Substitutions in a nanobody against Stage V sporulation protein S

The target was the bacterial Stage V sporulation protein S, and the binder was a 117-residue nanobody. Every structure and every statement about binding here came from computation, not experiment.

Target sequence: MEVLRVASSSNPKSVAGAIAAVLEQDKQVELLAVGAGAVNQAVKSIAVTRGYVAPKGIELLTMIAFAKIEIDGNEKTAIKFLVEAR

Starting design: QVQLQESGGGLVQAGGSLRLSCAASGSTISGYVMGWYRQAPGKQRELVAVIYKRYTFYADSVKGRFTISRDNAKNTVYLQMDSLRPEDTAVYYCNAQNLQYDDDDYWGQGTQVTVSS

Modelled complex:
Amino acid sequence: MEVLRVASSSNPKSVAGAIAAVLEQDKQVELLAVGAGAVNQAVKSIAVTRGYVAPKGIELLTMIAFAKIEIDGNEKTAIKFLVEAR
Amino acid sequence: QVQLQESGGGLVQAGGSLRLSCAASGSTISGYVMGWYRQAPGKQRELVAVIYKRYTFYADSVKGRFTISRDNAKNTVYLQMDSLRPEDTAVYYCNAQNLQYDDDDYWGQGTQVTVSS
Repeated sequence: MEVLRVASSSNPKSVAGAIAAVLEQDKQVELLAVGAGAVNQAVKSIAVTRGYVAPKGIELLTMIAFAKIEIDGNEKTAIKFLVEAR
Repeated sequence: QVQLQESGGGLVQAGGSLRLSCAASGSTISGYVMGWYRQAPGKQRELVAVIYKRYTFYADSVKGRFTISRDNAKNTVYLQMDSLRPEDTAVYYCNAQNLQYDDDDYWGQGTQVTVSS
């Protein structure tokens, strides 16, 4: 499963392009976001993805959960977005 | 920092072909999300094609006519544009986004494509 790290500086249109590209082949992709700014960009990216895939009749479902990751030896809580194409 | 330079635009008759190039410098783009976007006068910038690792995506309006590809040795992304139509007339922009690090996305200056009927 492909995992995309989304940052507060990420461009939602570019992230959405990657999501759409992965979903065309693998039907699932996971986004990880640490902090409020990154979460905002991840949500925006999923919303933009809907627009890219709507002409193809593809519907998106997203499951949201907490995840723990390690950054520079420190545990951080991330938000995980499992995005699935139907 | 990544710098992007588009080239290959120009004037072409409907039904013709062009190949756009996006040469990158400053960093290796092999792990980046690379995309082509276009903006026609009076319209918003729209996604045309994306390449990320083994994955590609095409807007419905160009699928089957345009092909995105990457040459990692040349640090360059291409857009082969076939069966061109007047509605493909736009400025075409290259974009790069690294999804492995906290990094901004990067845009080229754009290259004009004009398709005459």

Residues are numbered sequentially along each chain, not by an antibody scheme. In the starting model, the binder's CDR2 lay against a target helix: Y55 packed on target A21, V22, Q25 and D26, and F57 reached from A20 across to a second helix. Binder K53 and R54 formed salt bridges with target E2 and D26, respectively. In CDR3, L99 paired backbones with target strand residue R5, while D102, D103 and D105 followed the target loop from A7 to N11. This design was the first lead, and each variant was made from the lead current at the time.

1. Introduced into this binder, Y55->R and D105->Y were a predicted setback for binding. In CDR2, R55 formed salt bridges with target E2 and D26 but packed less broadly than tyrosine, and its neighbor R54 lost its own bridge to D26. In CDR3, Y105 still touched target N11 but gave up the hydrogen bond. Charge complementarity did not appear to cover these losses.

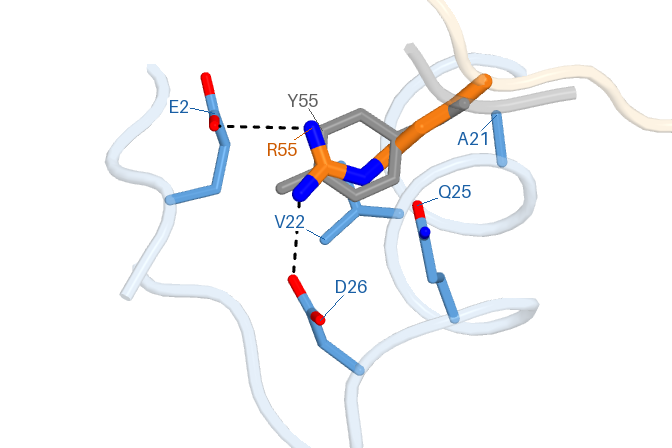
Y55->R near target E2, A21, V22, Q25 and D26, with the old side chain gray, the new one orange and target residues blue. In every panel, a dashed line is a polar contact in that particular model; the text counts only contacts that most of the models share.

2. Computationally, the variant carrying Y55->W and D103->I bound unfavorably compared with the current lead. Tryptophan reproduced the tyrosine's contacts, including the hydrogen bond to target D26. I103 traded a backbone hydrogen bond to target S9 for packing on A7. These modest differences did not clearly explain the decline.

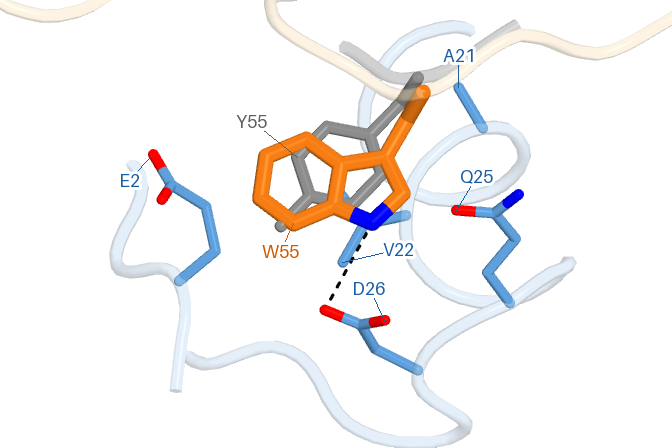
Y55->W beside target E2, A21, V22, Q25 and D26.

3. Per the model, binding after R54->N and L99->E moved downward from the current lead. N54 exchanged the salt bridge with target D26 for a backbone hydrogen bond to Q25. E99 lost leucine's packing on target L4 and its backbone pairing with R5. A carboxylate was probably a poor partner for this nonpolar spot.

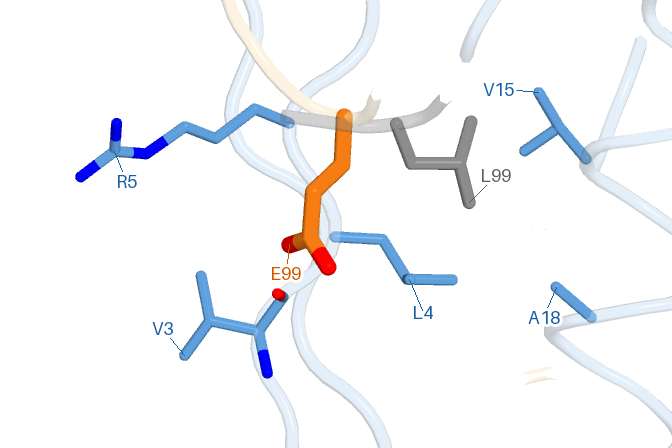
L99->E among target V3, L4, R5, V15 and A18.

4. With V33->N and Y55->E on the binder, predicted binding was down against the current lead. In CDR1, N33 stayed on target A18 and added a hydrogen bond to the S14 backbone. E55 kept packing only on target A21 and Q25, and binder R54 lost its salt bridge. Repulsion from the acidic target residues E2 and D26 plausibly contributed.

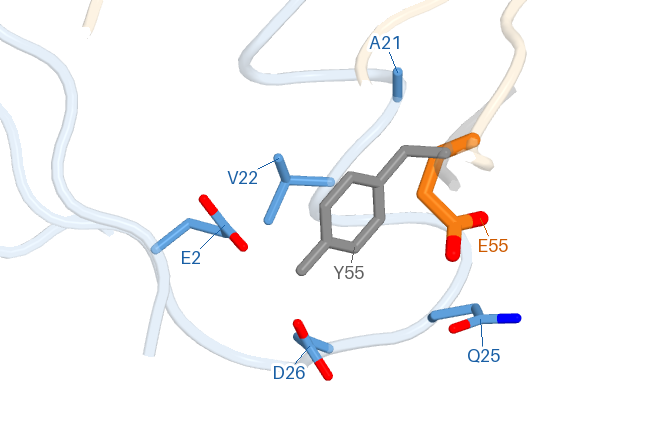
Y55->E beside target E2, A21, V22, Q25 and D26.

5. Introduced together, V33->S and D102->T were a predicted improvement, and this variant became the current lead. Both new side chains only grazed the target, where valine had packed on A18 and aspartate on A7. Elsewhere, binder Q97 gained packing on target V15, and binder Y101 packed and paired backbones with target R5. CDR3 may have settled more closely, though neither substitution could be credited alone.

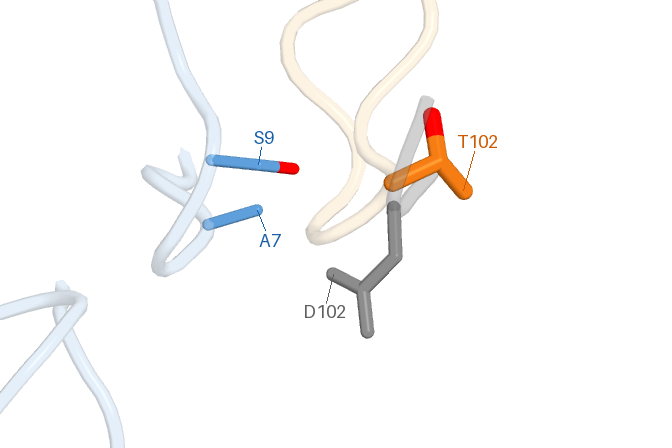
D102->T near target A7 and S9.

6. In the computation, the variant with Y52->R and Y55->I bound less well than the current lead. Binder R52 formed a salt bridge with target E2 but lost the ring's packing on L4 and V22. I55 packed only on target Q25, and the bridge from binder R54 to target D26 disappeared. Losing both aromatic rings probably left the helix poorly covered.

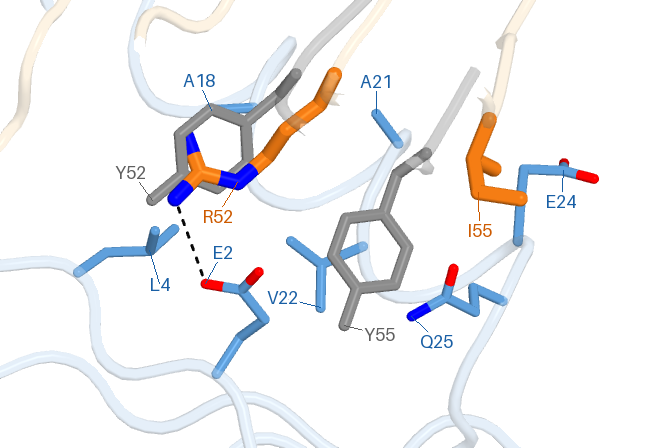
Y52->R and Y55->I among target E2, L4, A18, A21, V22, E24 and Q25.

7. Modelled binding after Q100->Y and Y101->D moved downward relative to the current lead. CDR3 position 100 remained marginal with either residue. Y101 had packed on target R5, L32, I69 and I71, whereas D101 hardly reached R5 and lost the backbone pairing. The acid found no salt bridge there to compensate.

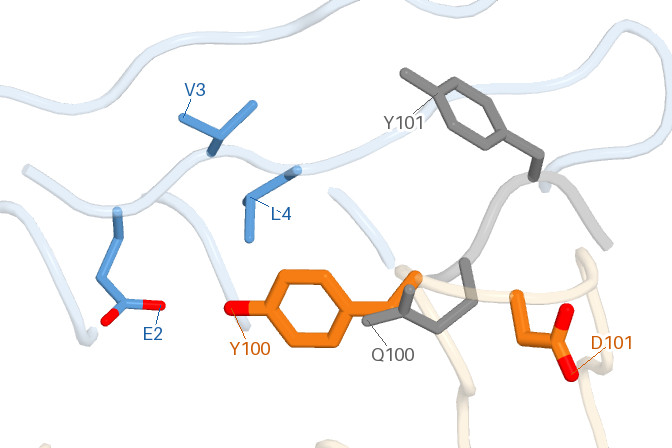
Q100->Y and Y101->D near target E2, V3 and L4, with the old binder laid onto the new pose.

8. With R54->P and D105->N, predicted binding was about flat against the current lead, which was retained. Proline gave up the salt bridge to target D26, suggesting that this bridge was dispensable. N105 kept aspartate's packing on target N11 and its hydrogen bond to S14, though not the one to N11.

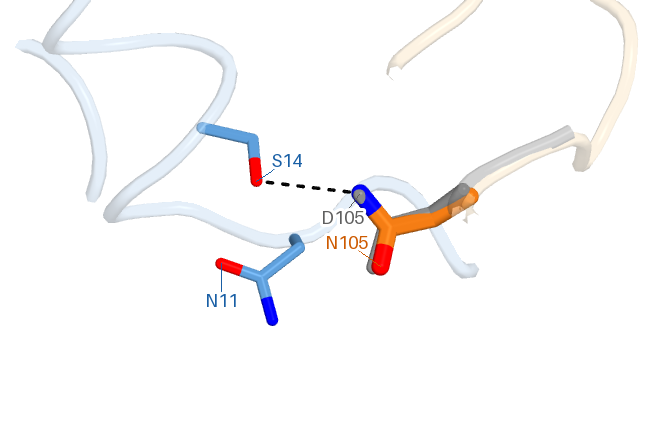
D105->N beside target N11 and S14.

9. Introduced into the current lead, D103->S and D105->Y were predicted to be roughly neutral and were not kept. S103 left target S9 for A7, while Y105 replaced hydrogen bonds to target N11 and S14 with packing along S9, S10 and N11. This loop apparently did not require acidic partners.

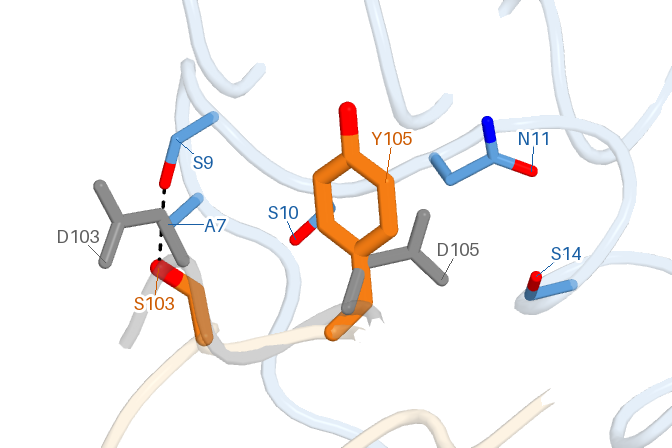
D103->S and D105->Y along target A7, S9, S10, N11 and S14.

10. Computationally, the variant carrying R54->K and N95->K bound comparably to the current lead and did not replace it. Although still positive, K54 lost the bridge to target D26. At the base of CDR3, K95 preserved the hydrogen bond to target S14 and added packing on N11 and S14. That gain may have offset binder L99 and Y101 losing their backbone pairing with target R5.

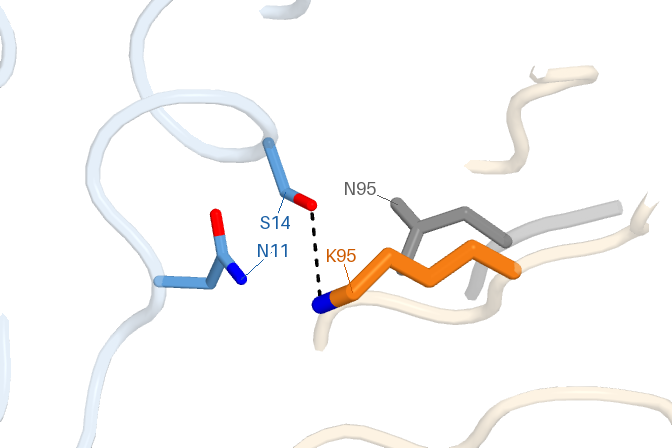
N95->K beside target N11 and S14.

11. Per the model, binding after Y101->G and D103->A moved neither clearly up nor down, so the current lead stood. Glycine surrendered the tyrosine's packing and its backbone pairing with target R5, and A103 rested on target A7 instead of bonding to S9. The extensive contacts of Y101 therefore seemed less important than they looked.

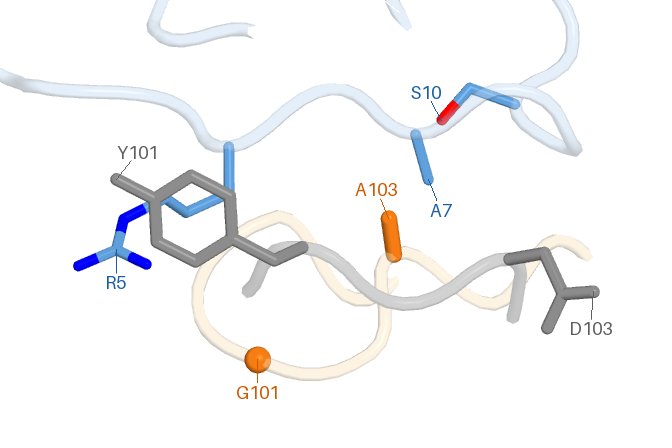
Y101->G and D103->A near target R5, A7 and S10, with the old binder laid onto the new pose.

12. With S33->D and Y55->R, predicted binding was far down against the current lead. R55 bridged to target E2 and D26 and kept much of the tyrosine's packing, but binder R54 again lost its bridge. D33 pressed on target A18, which serine had only skimmed. Placing a charge against that nonpolar side chain may have been costly.

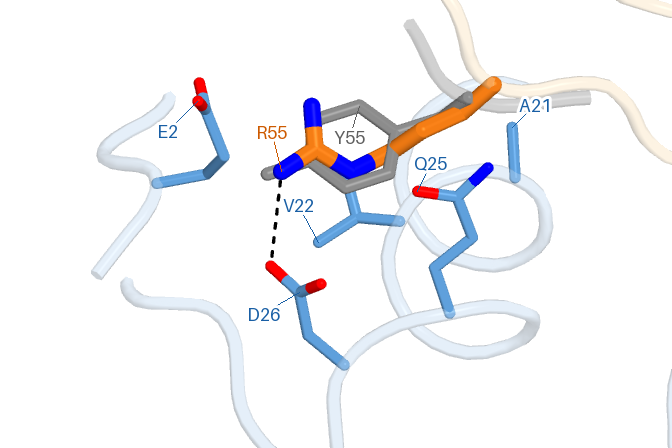
Y55->R among target E2, A21, V22, Q25 and D26.

13. Introduced together, L99->Y and D105->L were a predicted setback. Y99 extended leucine's packing on target L4 and V15 to A18, but lost the backbone pairing with R5, and binder Q97 came away from target S14 and V15. L105 could not supply aspartate's hydrogen bonds to target N11 and S14. The larger ring may have crowded the site.

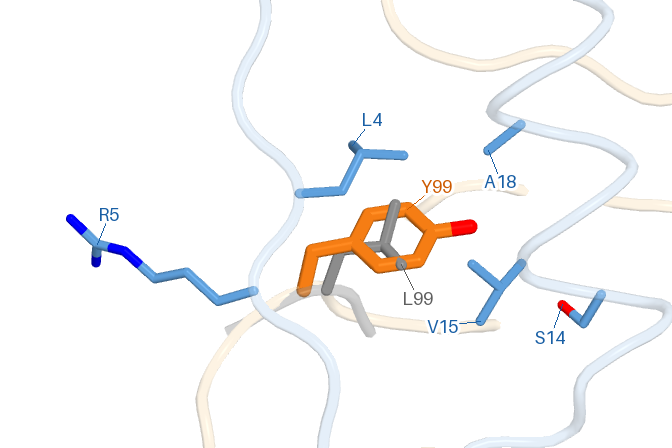
L99->Y among target L4, R5, S14, V15 and A18.

14. In the computation, the variant with N95->R and L99->Y bound far less well than the current lead. R95 moved its hydrogen bond from target S14 to N11. This time Y99 kept the pairing with target R5 and also bonded to the S14 backbone, yet binder Q97 lost target V15 and binder Y101 lost its pairing with R5. Crowding was again plausible, but the contacts did not account for so large a drop.

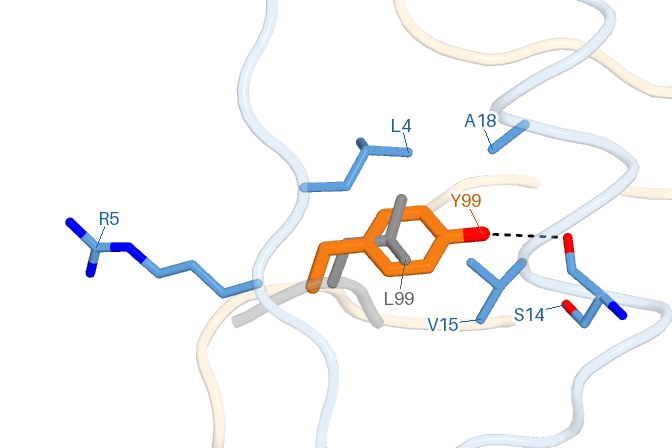
L99->Y beside target L4, R5, S14, V15 and A18.

15. Modelled binding after Y55->I and Y101->M moved sharply downward from the current lead. I55 packed only on target A21 and Q25, losing the hydrogen bond to D26, and M101 found no stable contact. Since glycine had been tolerated at position 101, the shorter, nonpolar side chain at 55 was the likelier cause, though it was not isolated.

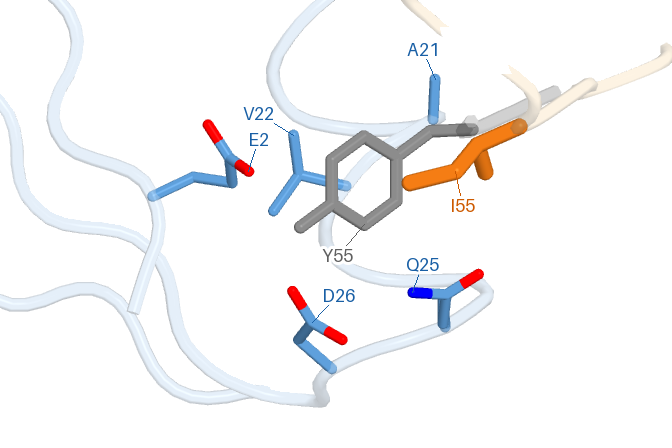
Y55->I beside target E2, A21, V22, Q25 and D26.

16. With T102->D and D103->G, predicted binding was essentially flat, and the current lead remained. The restored D102 was as peripheral as threonine had been, and G103 replaced contacts with target S9 by a backbone hydrogen bond to S10. This stretch of CDR3 again appeared permissive.

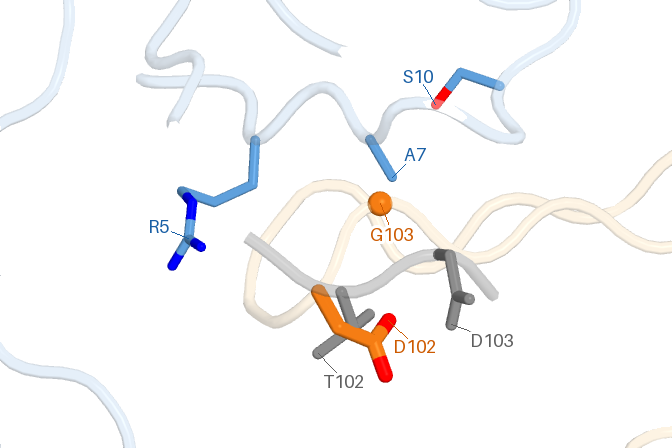
T102->D and D103->G near target R5, A7 and S10, with the old binder laid onto the new pose.

17. Introduced into the current lead, T56->I and Q97->L were a predicted improvement, and both were carried forward. In CDR2, I56 only brushed target A21 and E24, as threonine had, while binder F57 regained packing on E24. L97 occupied glutamine's place on target S14 and V15. A nonpolar side chain may have suited V15 better, but the contacts changed too little to explain the gain or divide the credit.

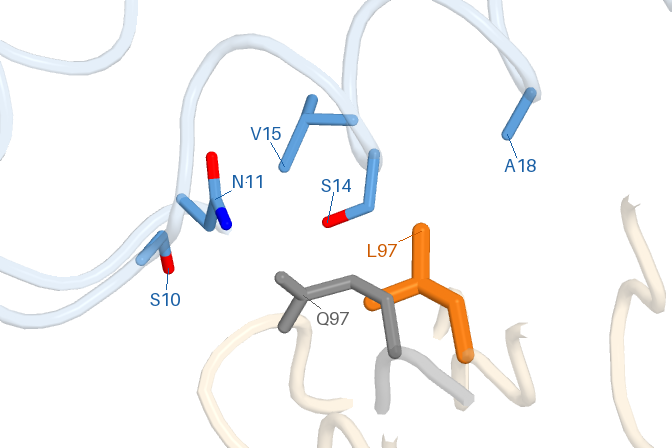
Q97->L among target S10, N11, S14, V15 and A18.

18. Computationally, the variant carrying S33->P and L99->E bound far less well than the current lead. P33 packed on target A18, but its rigid backbone may have strained CDR1. E99 once more lost both the packing on target L4 and the pairing with R5, consistent with a preference for leucine there.

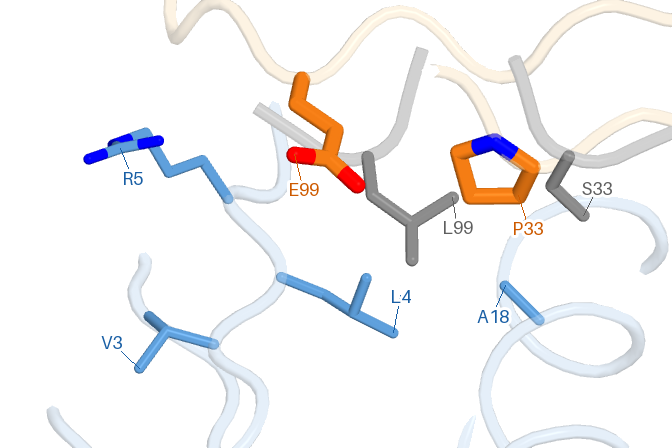
S33->P and L99->E near target V3, L4, R5 and A18.

The best design overall was variant 17, which carried V33->S, T56->I, Q97->L and D102->T. Its predicted binding was far better than that of the starting design, and its interface was modelled with confidence.

Final design: QVQLQESGGGLVQAGGSLRLSCAASGSTISGYSMGWYRQAPGKQRELVAVIYKRYIFYADSVKGRFTISRDNAKNTVYLQMDSLRPEDTAVYYCNALNLQYTDDDYWGQGTQVTVSS

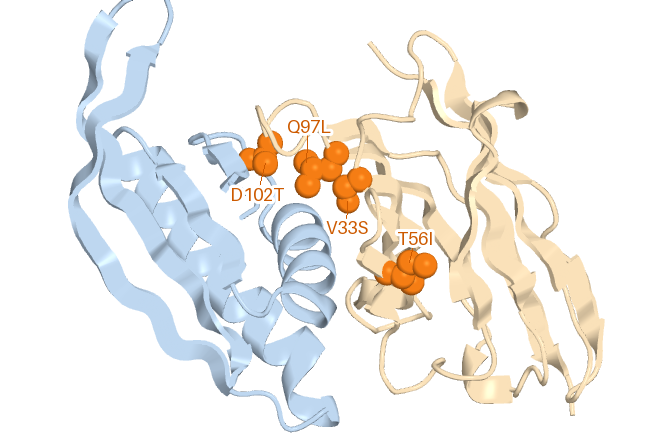
The final complex, with the target pale blue, the binder pale orange and side chains that differ from the start as orange spheres.

Because substitutions came in pairs, the preferences at single positions remain inferences. Against this target, the predictions favored aromatic CDR2 residues on the helix around target A21 and V22. Binder Y52 and Y55 combined packing with hydrogen bonds to target E2 and D26, respectively, while F57, never varied, spanned both helices. Every variant that replaced Y55 was predicted to bind worse, even with tryptophan or a salt-bridging arginine.

In CDR3, the predictions favored leucine at 99, packed on target L4 and paired with the R5 backbone. Leucine at 97 against target S14 and V15 was favored together with isoleucine at 56. A small serine at 33 accompanied a predicted gain, while binder positions 54, 102, 103 and 105 each tolerated some change. The predictions argued against losing the CDR2 tyrosines, putting an acid at 55, placing glutamate or tyrosine at 99, and using asparagine, aspartate or proline at 33.